Target, a bacterial DOT1 domain-containing protein: MSPNRSLLQPGAATHARNRDFAKISRYYRSFYRDMRQNAVLPYRLTALGAWATSRAPHVYAFFRTLDLGRNRLFIDLGSGDGIVACIAALFTRAVGIEVDLDLCGAARKAARIAGISTRVEFICADYLDLRISRADCLYIYPDKPIARLERLLGGWRGSLLVNGPHLPPEEFAAVRRLRCGRETLTVYRRPL

Starting design, a 63-residue minibinder: MNEVLKKLTKEELEEAWKKFQKKLDDLAIIEEEDGKTKVEPPPEDYIFMLFVLFVEEKYEEEK

Predicted structure:
């Protein structure tokens, strides 16, 4: 099937958020290319578990579908190189929390270069030591059971977004179940 | 952004589009609701932006 003229013409569909997403995507494309050329894997172990790159187009599609802009504060728990929190910043105020100092530094650099430093903040810390219940939306891509996170949250009533199907929370109910390619994102809320 | 696409012939654009189309089904949002499956394809403005990024990456290696 050949592209039609409307798909090749960026008419009135040019959107500020799409333009900012493209800036983020270009930066991380270069960043990952440099890692490959220097024989640095896009995967490393941190003090709290393994880090791996996120799939930017799938994340952006999820956040558009969820209408993330209805939230006041989004926090990425274990934000890695910052790509998820940077994408979330296009929709709402965003924070990334990451224990690895080098990854946290890379995330801050990405935000500067993409021109979104005023919309996203990165904190080098263990999120279990912070008051994350201030957010109305939390995101996690867990590599281990999240029972300690659930205990920290207590009676918190926000939305918990869990990437991947393998480590569901036990005290929250799934209210939306999304898939995009091989990626899954489930929205959890405390029952009642 | 248009500037990258303007550098391609019609034949090159069609070839790039064919390669890009293999990614399109991967970007649909699938949601389970009340025993029913909803499929939401990516919006046209998003598809166009992704195609521009795809062409940029593929043809920048020549520089």
């Amino acid at each position: 099937m050949s592209p039609n003229r409307s798909l090749l013409q960026p008419g009135a569909a040019t959107h500020a958020r799409n333009r900012d997403f493209a800036k983020i995507s270009r930066y991380y494309r270069s960043f990952y290319r440099d890692m490959r050329q220097n024989a640095v894997l896009p995967y490393r172990l941190t003090a709290l578990g393994a880090w791996a790159t996120s799939r930017a187009p799938h994340v952006y599609a999820f956040f558009r579908t969820l209408d993330l802009g209805r939230n006041r504060l989004f926090i990425d728990l274990g934000s890695g190189d910052g790509i998820v929190a940077c994408i979330a910043a296009l929709f709402t105020r965003a924070v990334g929390i990451e224990v690895d100092l080098d990854l946290c530094g890379a995330a801050r650099k990405a935000a500067r270069i993409a021109g979104i430093s005023t919309r996203v903040e990165f904190i080098c810390a263990d999120y279990l030591d912070l008051r994350i219940s201030r957010a109305d939306c939390l995101y996690i891509y867990p590599d281990k059971p999240i029972a300690r996170l659930e205990r920290l949250l207590g009676g918190w009533r926000g939305s918990l977004l869990v990437n991947g199907p393998h480590l569901p929370p036990e005290e929250f109910a799934a209210v939306r179940r999304l898939r995009c390619g091989r990626e899954t994102l489930t929205v959890y809320r405390r029952p009642l | 952004m248009n500037e990258v696409l303007k550098k391609l012939t019609k034949e090159e654009l069609e070839e790039a589009w064919k390669k890009f189309q293999k990614k399109l089904d991967d970007l649909a949002i699938i949601e389970e609701e009340d025993g029913k499956t909803k499929v939401e394809p990516p919006p046209e403005d998003y598809i166009f932006m992704l195609f521009v990024l795809f062409v940029e990456e593929k043809y920048e290696e020549e520089k």

The site has a helical face and an adjoining strand. The binder's third helix lies against the face, which runs from target Asn18, Phe21 and Ala22 to the basic Arg26 and Arg29. The binder's first strand pairs with target Arg177 and Arg179, while its second helix reaches target Pro57 and His58. Every structure and binding outcome described here is computed, not measured.

The first mutant, Gln21 to Met with Leu27 to Glu, is predicted to bind much worse than the starting design. Binder position 21 has no steady contact in either form. Leu27 rests on target Pro57 and His58, whereas Glu27 keeps only Pro57, and the pose shifts. A charge may suit this ring-lined spot poorly, although neither substitution is tested alone.

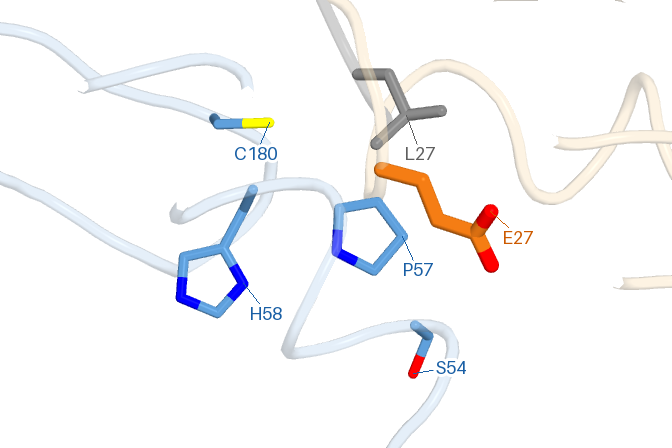
Leu27 to Glu near target Pro57 and His58, with the old side chain gray, the new one orange and target residues blue. Only one of the repeated predictions is pictured each time, with dashes for its possible hydrogen bonds; a bond that most other predictions lack is treated as absent in the text.

Leu53 to Trp is predicted to be very harmful. Leu53 lies against target Ala22 and Arg26, and its backbone hydrogen-bonds to Arg29. The mutant has no reliable pose, possibly because the indole is too bulky to fit between the helices.

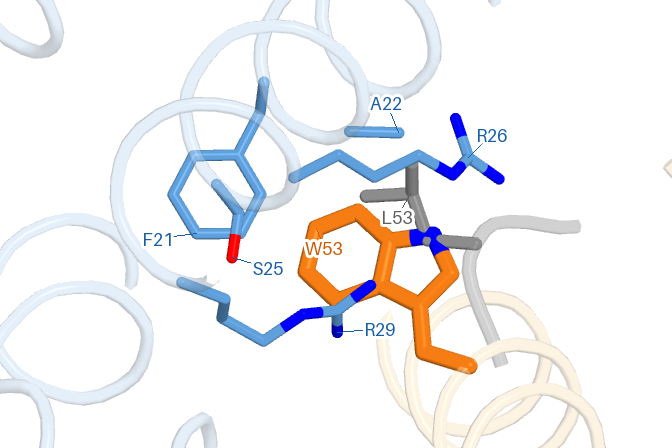
Leu53 to Trp, with target Phe21, Ala22, Ser25, Arg26 and Arg29.

Ile30 to Trp gives a poorer predicted binder. Both residues touch target Arg179 and pair with its backbone, so the larger ring finds no new partner. Neighboring binder Ile29 loses target Thr65, but the contacts offer little further explanation.

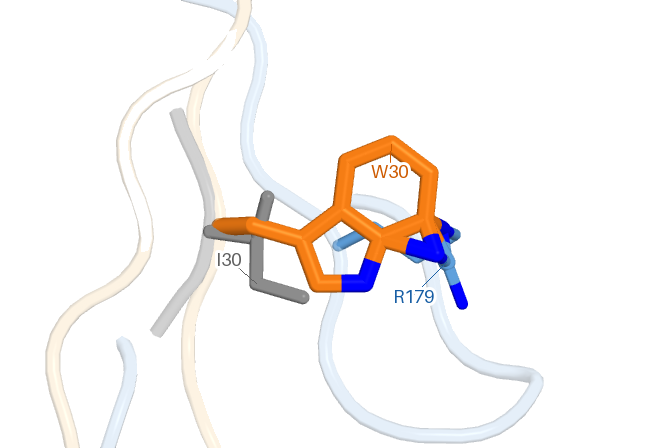
Ile30 to Trp beside target Arg179.

With Met1 to Tyr and Glu56 to Arg, predicted binding is far weaker. Met1 only grazes target Arg26, but Glu56 forms salt bridges with Arg26 and Arg29. The mutant cannot be placed with confidence, plausibly because Arg56 turns that attraction into repulsion.

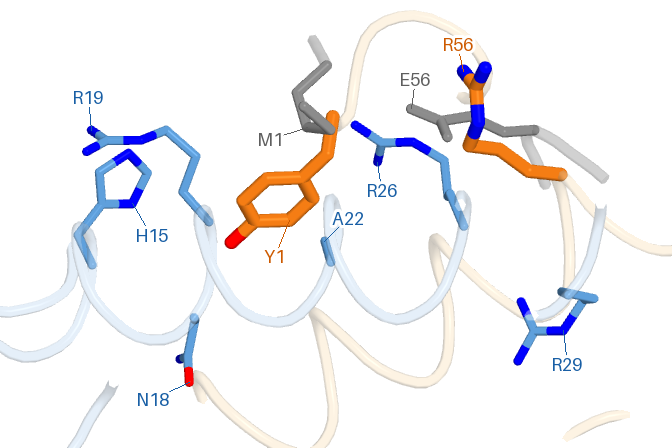
Met1 to Tyr and Glu56 to Arg, with target residues including Arg26 and Arg29.

Asp45 to Tyr together with Phe48 to Tyr is expected to hurt. Asp45 hydrogen-bonds to target Asn18 and forms a salt bridge with Arg64, while Tyr45 merely leans on Asn18. Binder position 48 has no steady contact before or after, so the lost polar bonds are the likelier cause.

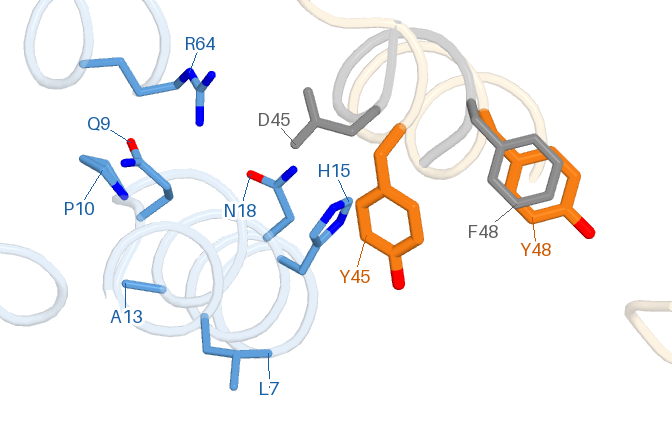
Asp45 to Tyr and Phe48 to Tyr, with target residues including Leu7, Asn18 and Arg64.

The mutant carrying Leu53 to Ile and Glu60 to Leu is a much poorer predicted binder. Ile53 touches target Phe21 in place of Ala22, Arg26 and Arg29, and Leu60 gives up a salt bridge with Arg29. Either the altered branching or the lost charge could loosen this end of the helix.

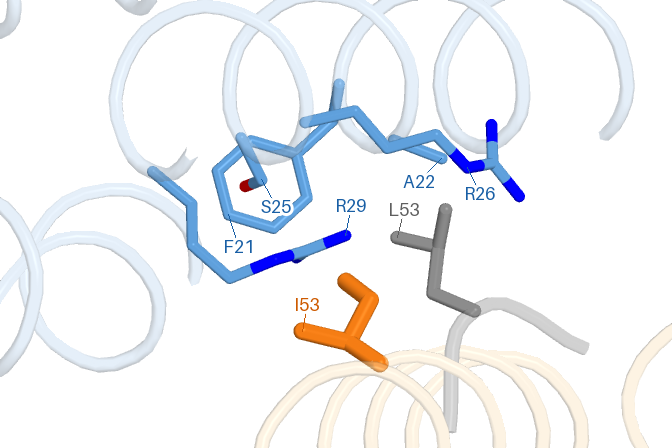
Leu53 to Ile, with target Phe21, Ala22, Ser25, Arg26 and Arg29.

Leu53 to Asp is predicted to bind far worse. Asp53 gains a salt bridge with target Arg29, but the pose shifts and its packing against Ala22 and Arg26 disappears. Even beside arginines, a charge apparently cannot replace a well-fitted nonpolar side chain.

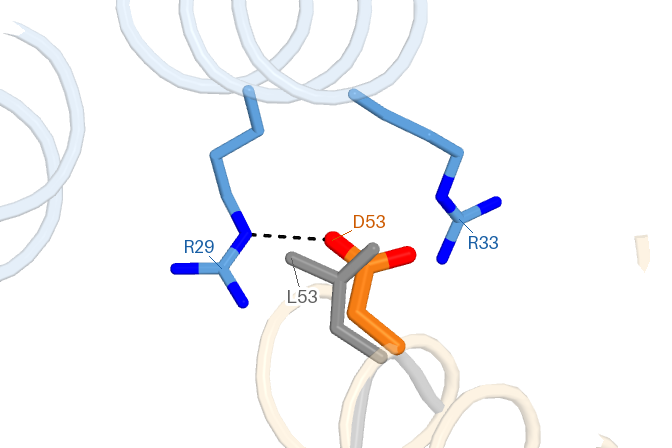
Leu53 to Asp near target Arg29 and Arg33, with the old binder laid onto the new pose.

Ile29 to Ala with Glu56 to Val is expected to hurt severely. Ile29 fills a largely nonpolar patch of target Ala61, Phe62, Thr65 and Cys180, which alanine is probably too short to cover. Val56 cannot form salt bridges with target Arg26 and Arg29. No dependable pose emerges, and the two effects cannot be separated.

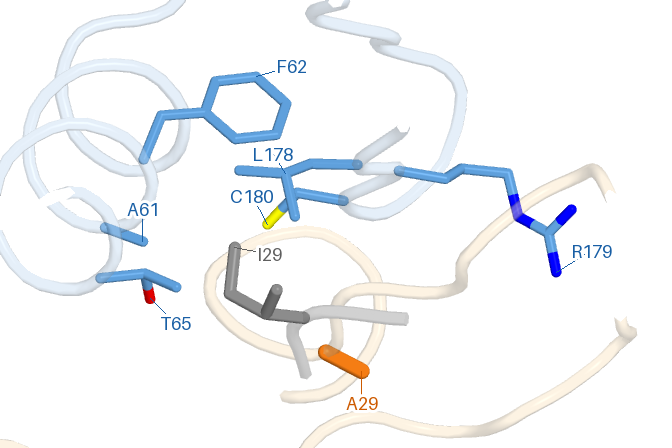
Ile29 to Ala near target Ala61, Phe62, Thr65 and Cys180, with the mutant laid onto the earlier pose.

Glu31 to Tyr with Glu60 to His is predicted to be harmless but no improvement, so the parent sequence stays. Tyr31 trades a salt bridge with target Arg176 and contact with Leu178 for backbone pairing with Arg179. His60 lies against target Arg33 instead of pairing with Arg29. The pose shifts, and binder Ile30 takes over target Ala61 and Phe62 from Ile29, which may offset the lost salt bridges.

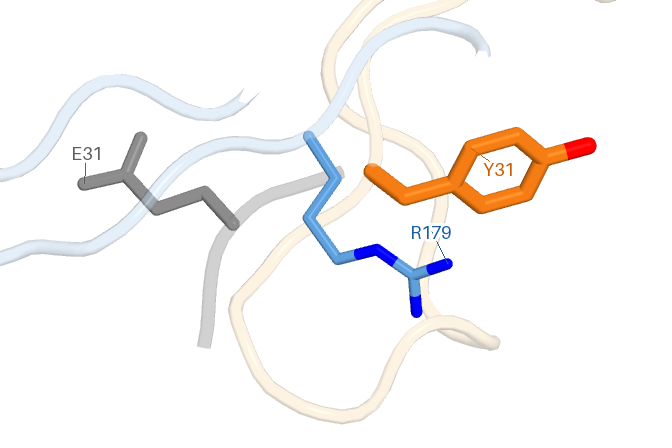
Glu31 to Tyr beside target Arg179, with the old binder laid onto the new pose.

Lys23 to Phe with Met49 to Thr is predicted to bind better, and this mutant becomes the parent sequence. Lys23 has no steady partner, whereas Phe23 reaches target Ala47 and Leu48. Thr49 keeps target Asn18 but releases Phe21 and Ala22, while binder Leu53 gains Ser25. The ring may add useful nonpolar contact, or the smaller threonine may let the helix settle; neither is isolated.

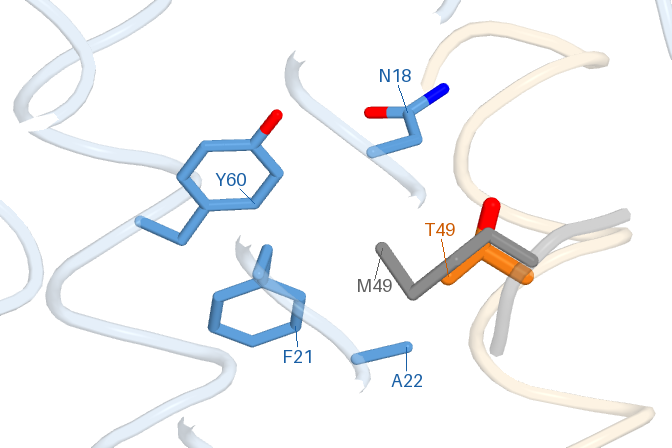
Met49 to Thr, with target Asn18, Phe21, Ala22 and Tyr60.

Met1 to Glu leaves predicted binding essentially unchanged and is not kept. Met1 touches target Arg26 in the parent sequence, while Glu1 finds no lasting partner. This terminal contact therefore seems dispensable.

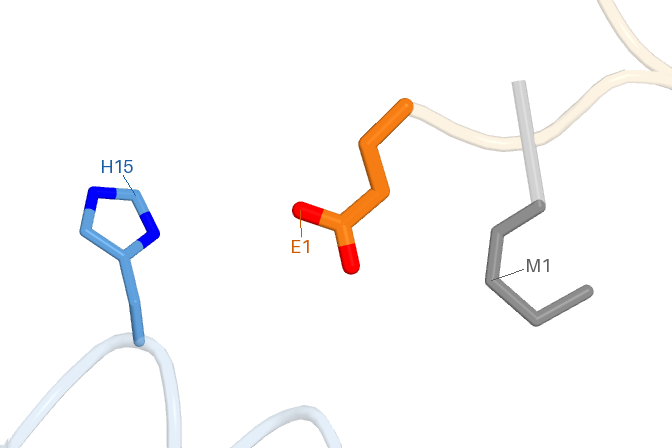
Met1 to Glu near target His15, with the old binder laid onto the new pose.

Phe51 to Glu with Glu56 to Lys is predicted to be very harmful. Phe51 lies against the nonpolar target Leu8, and Glu56 pairs with Arg26 and Arg29. The mutant yields no trustworthy pose, consistent with placing a charge beside a leucine and another positive charge beside the arginines.

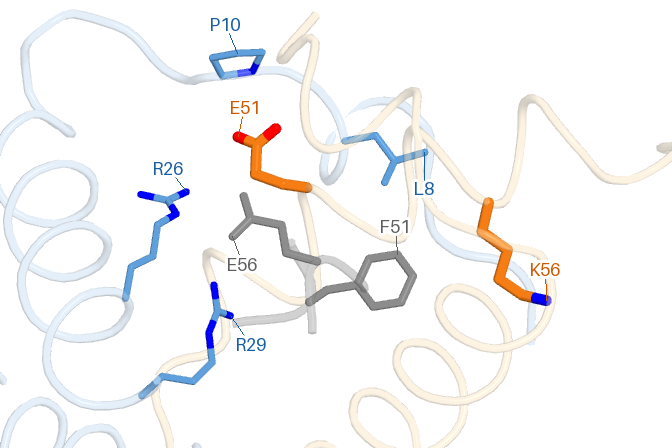
Phe51 to Glu and Glu56 to Lys near target Leu8, Pro10, Arg26 and Arg29, with the mutant laid onto the earlier pose.

Predicted binding is stronger with Lys22 to Pro and Glu61 to Ser, and both are carried forward. Neither new residue holds a steady target contact, and the salt bridge from Glu61 to target Arg33 is lost. However, binder Phe23 gains target Ala52, Asp26 gains a hydrogen bond to His58, and Leu27 regains Pro57. Proline may reshape the second helix, but this remains an inference from a double mutant.

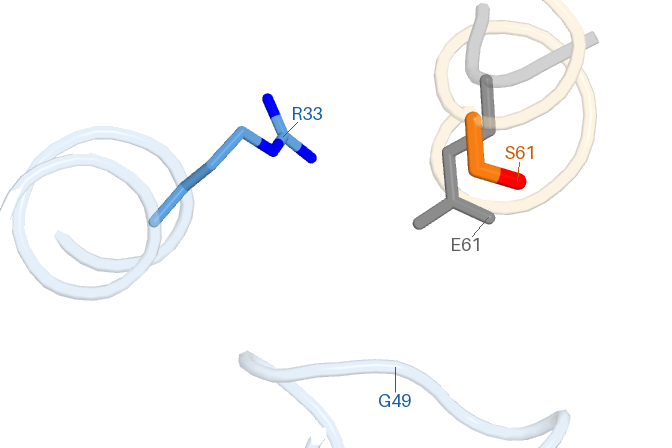
Glu61 to Ser, with target Arg33 and Gly49.

Leu53 to Val is predicted to bind worse. In this parent sequence Leu53 touches target Ala22, Ser25, Arg26 and Trp51, while the shorter valine keeps only Ala22 and Trp51. Together with the Trp, Ile and Asp mutants, this suggests a preference for leucine's particular length and shape.

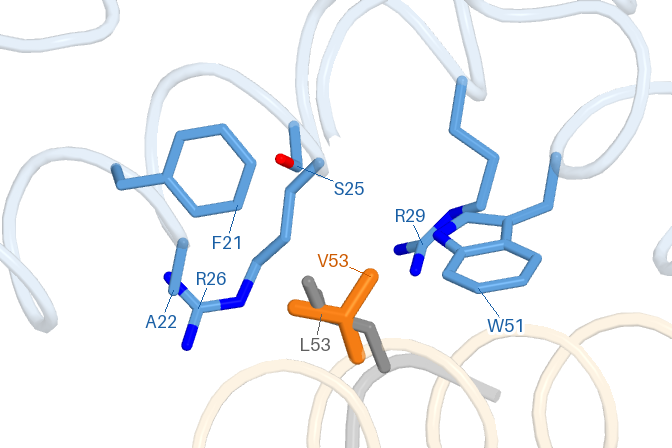
Leu53 to Val, with target residues including Ala22, Ser25, Arg26 and Trp51.

Phe54 to Leu is expected to hurt. Both side chains touch target Leu48, but binder Leu27 loses target His58 and Cys180. The aromatic ring may brace the surrounding interface, although the direct contact does not explain the result.

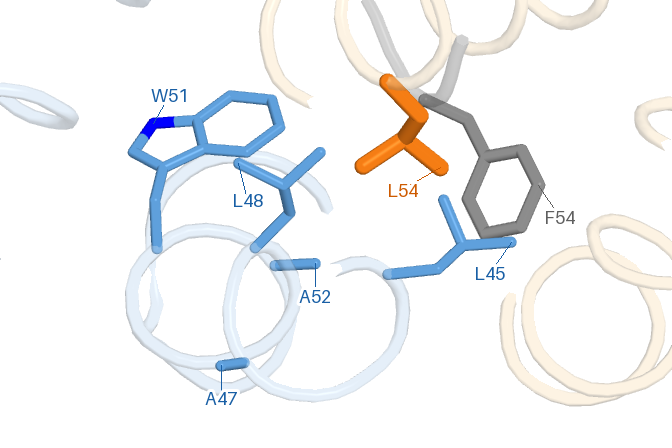
Phe54 to Leu, with target residues including Leu48, Trp51 and Ala52.

Tyr46 to Glu is predicted to be helpful and enters the parent sequence. Tyr46 lies against target Phe21, Tyr60 and Ala61 and hydrogen-bonds to the Pro57 backbone. Glu46 keeps Tyr60 and forms a salt bridge with Arg64, which binder Asp45 relinquishes, while binder Pro43 also closes on Arg64. An acid at position 46 may be better placed to engage this arginine.

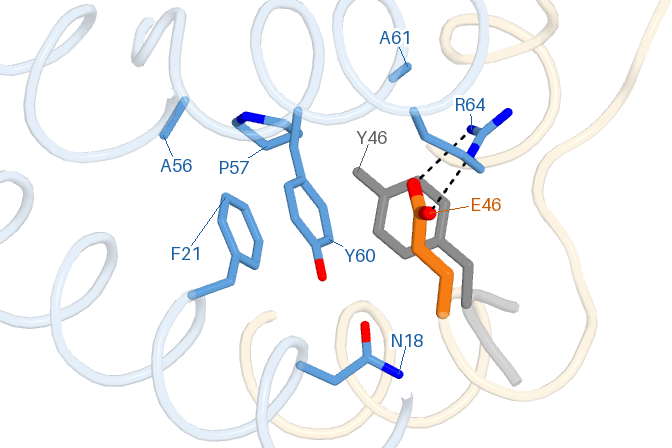
Tyr46 to Glu, with target residues including Phe21, Pro57, Tyr60 and Arg64.

Ala28 to Val is predicted to be neutral and is not retained. Either residue only brushes target Arg179, Cys180 and Gly181, so the added bulk probably has little to engage.

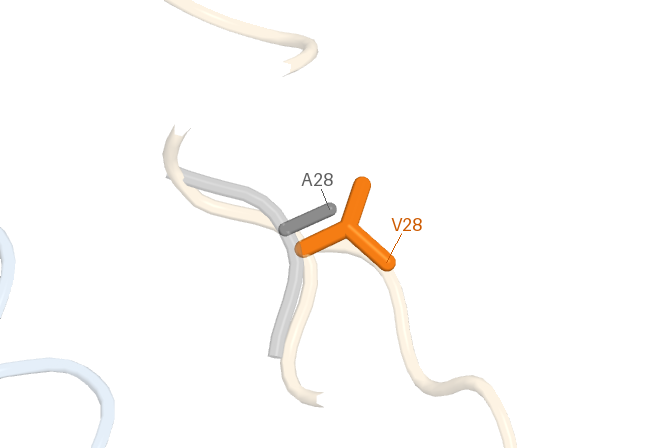
Ala28 to Val, with no target residue close enough to be drawn.

The best design carries Lys22 to Pro, Lys23 to Phe, Tyr46 to Glu, Met49 to Thr and Glu61 to Ser. It is predicted to bind far better than the starting design, with a confidently modelled interface.

Final design: MNEVLKKLTKEELEEAWKKFQPFLDDLAIIEEEDGKTKVEPPPEDEIFTLFVLFVEEKYESEK

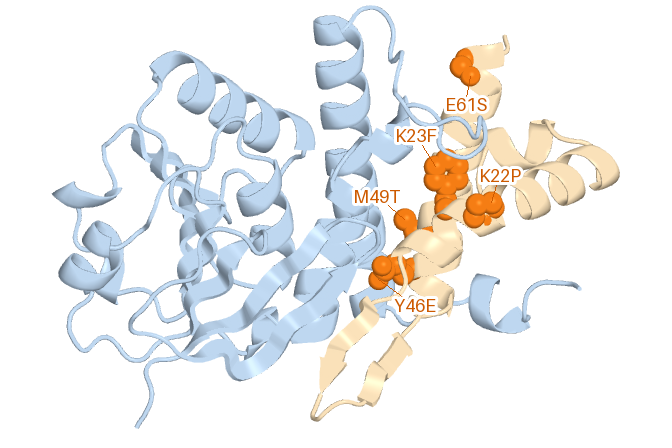
The final complex, with the target pale blue, the binder pale orange and the side chains that differ from the start as orange spheres.

The predictions favor fitted nonpolar side chains combined with acids facing specific target arginines. Leucine is preferred at binder position 53, against target Ala22, Ser25 and Arg26, and phenylalanine at position 54, by target Trp51. Glu46 suits target Arg64. Mutants with paired substitutions also support Glu56 for target Arg26 and Arg29, Asp45 for Asn18, Leu27 for Pro57 and His58, Ile29 for the patch around Phe62, and Phe23 for Leu48, Trp51 and Ala52. Pro22, Thr49 and Ser61 belong to the favored combination without individual credit. Binder Ile30 maintains the strand pairing with target Arg179, while the salt bridges from positions 31, 60 and 61 appear expendable. The predictions argue against a bulky, beta-branched or acidic residue at 53, tryptophan at 30, leucine at 54 and, probably, any loss or reversal of the negative charge at 56.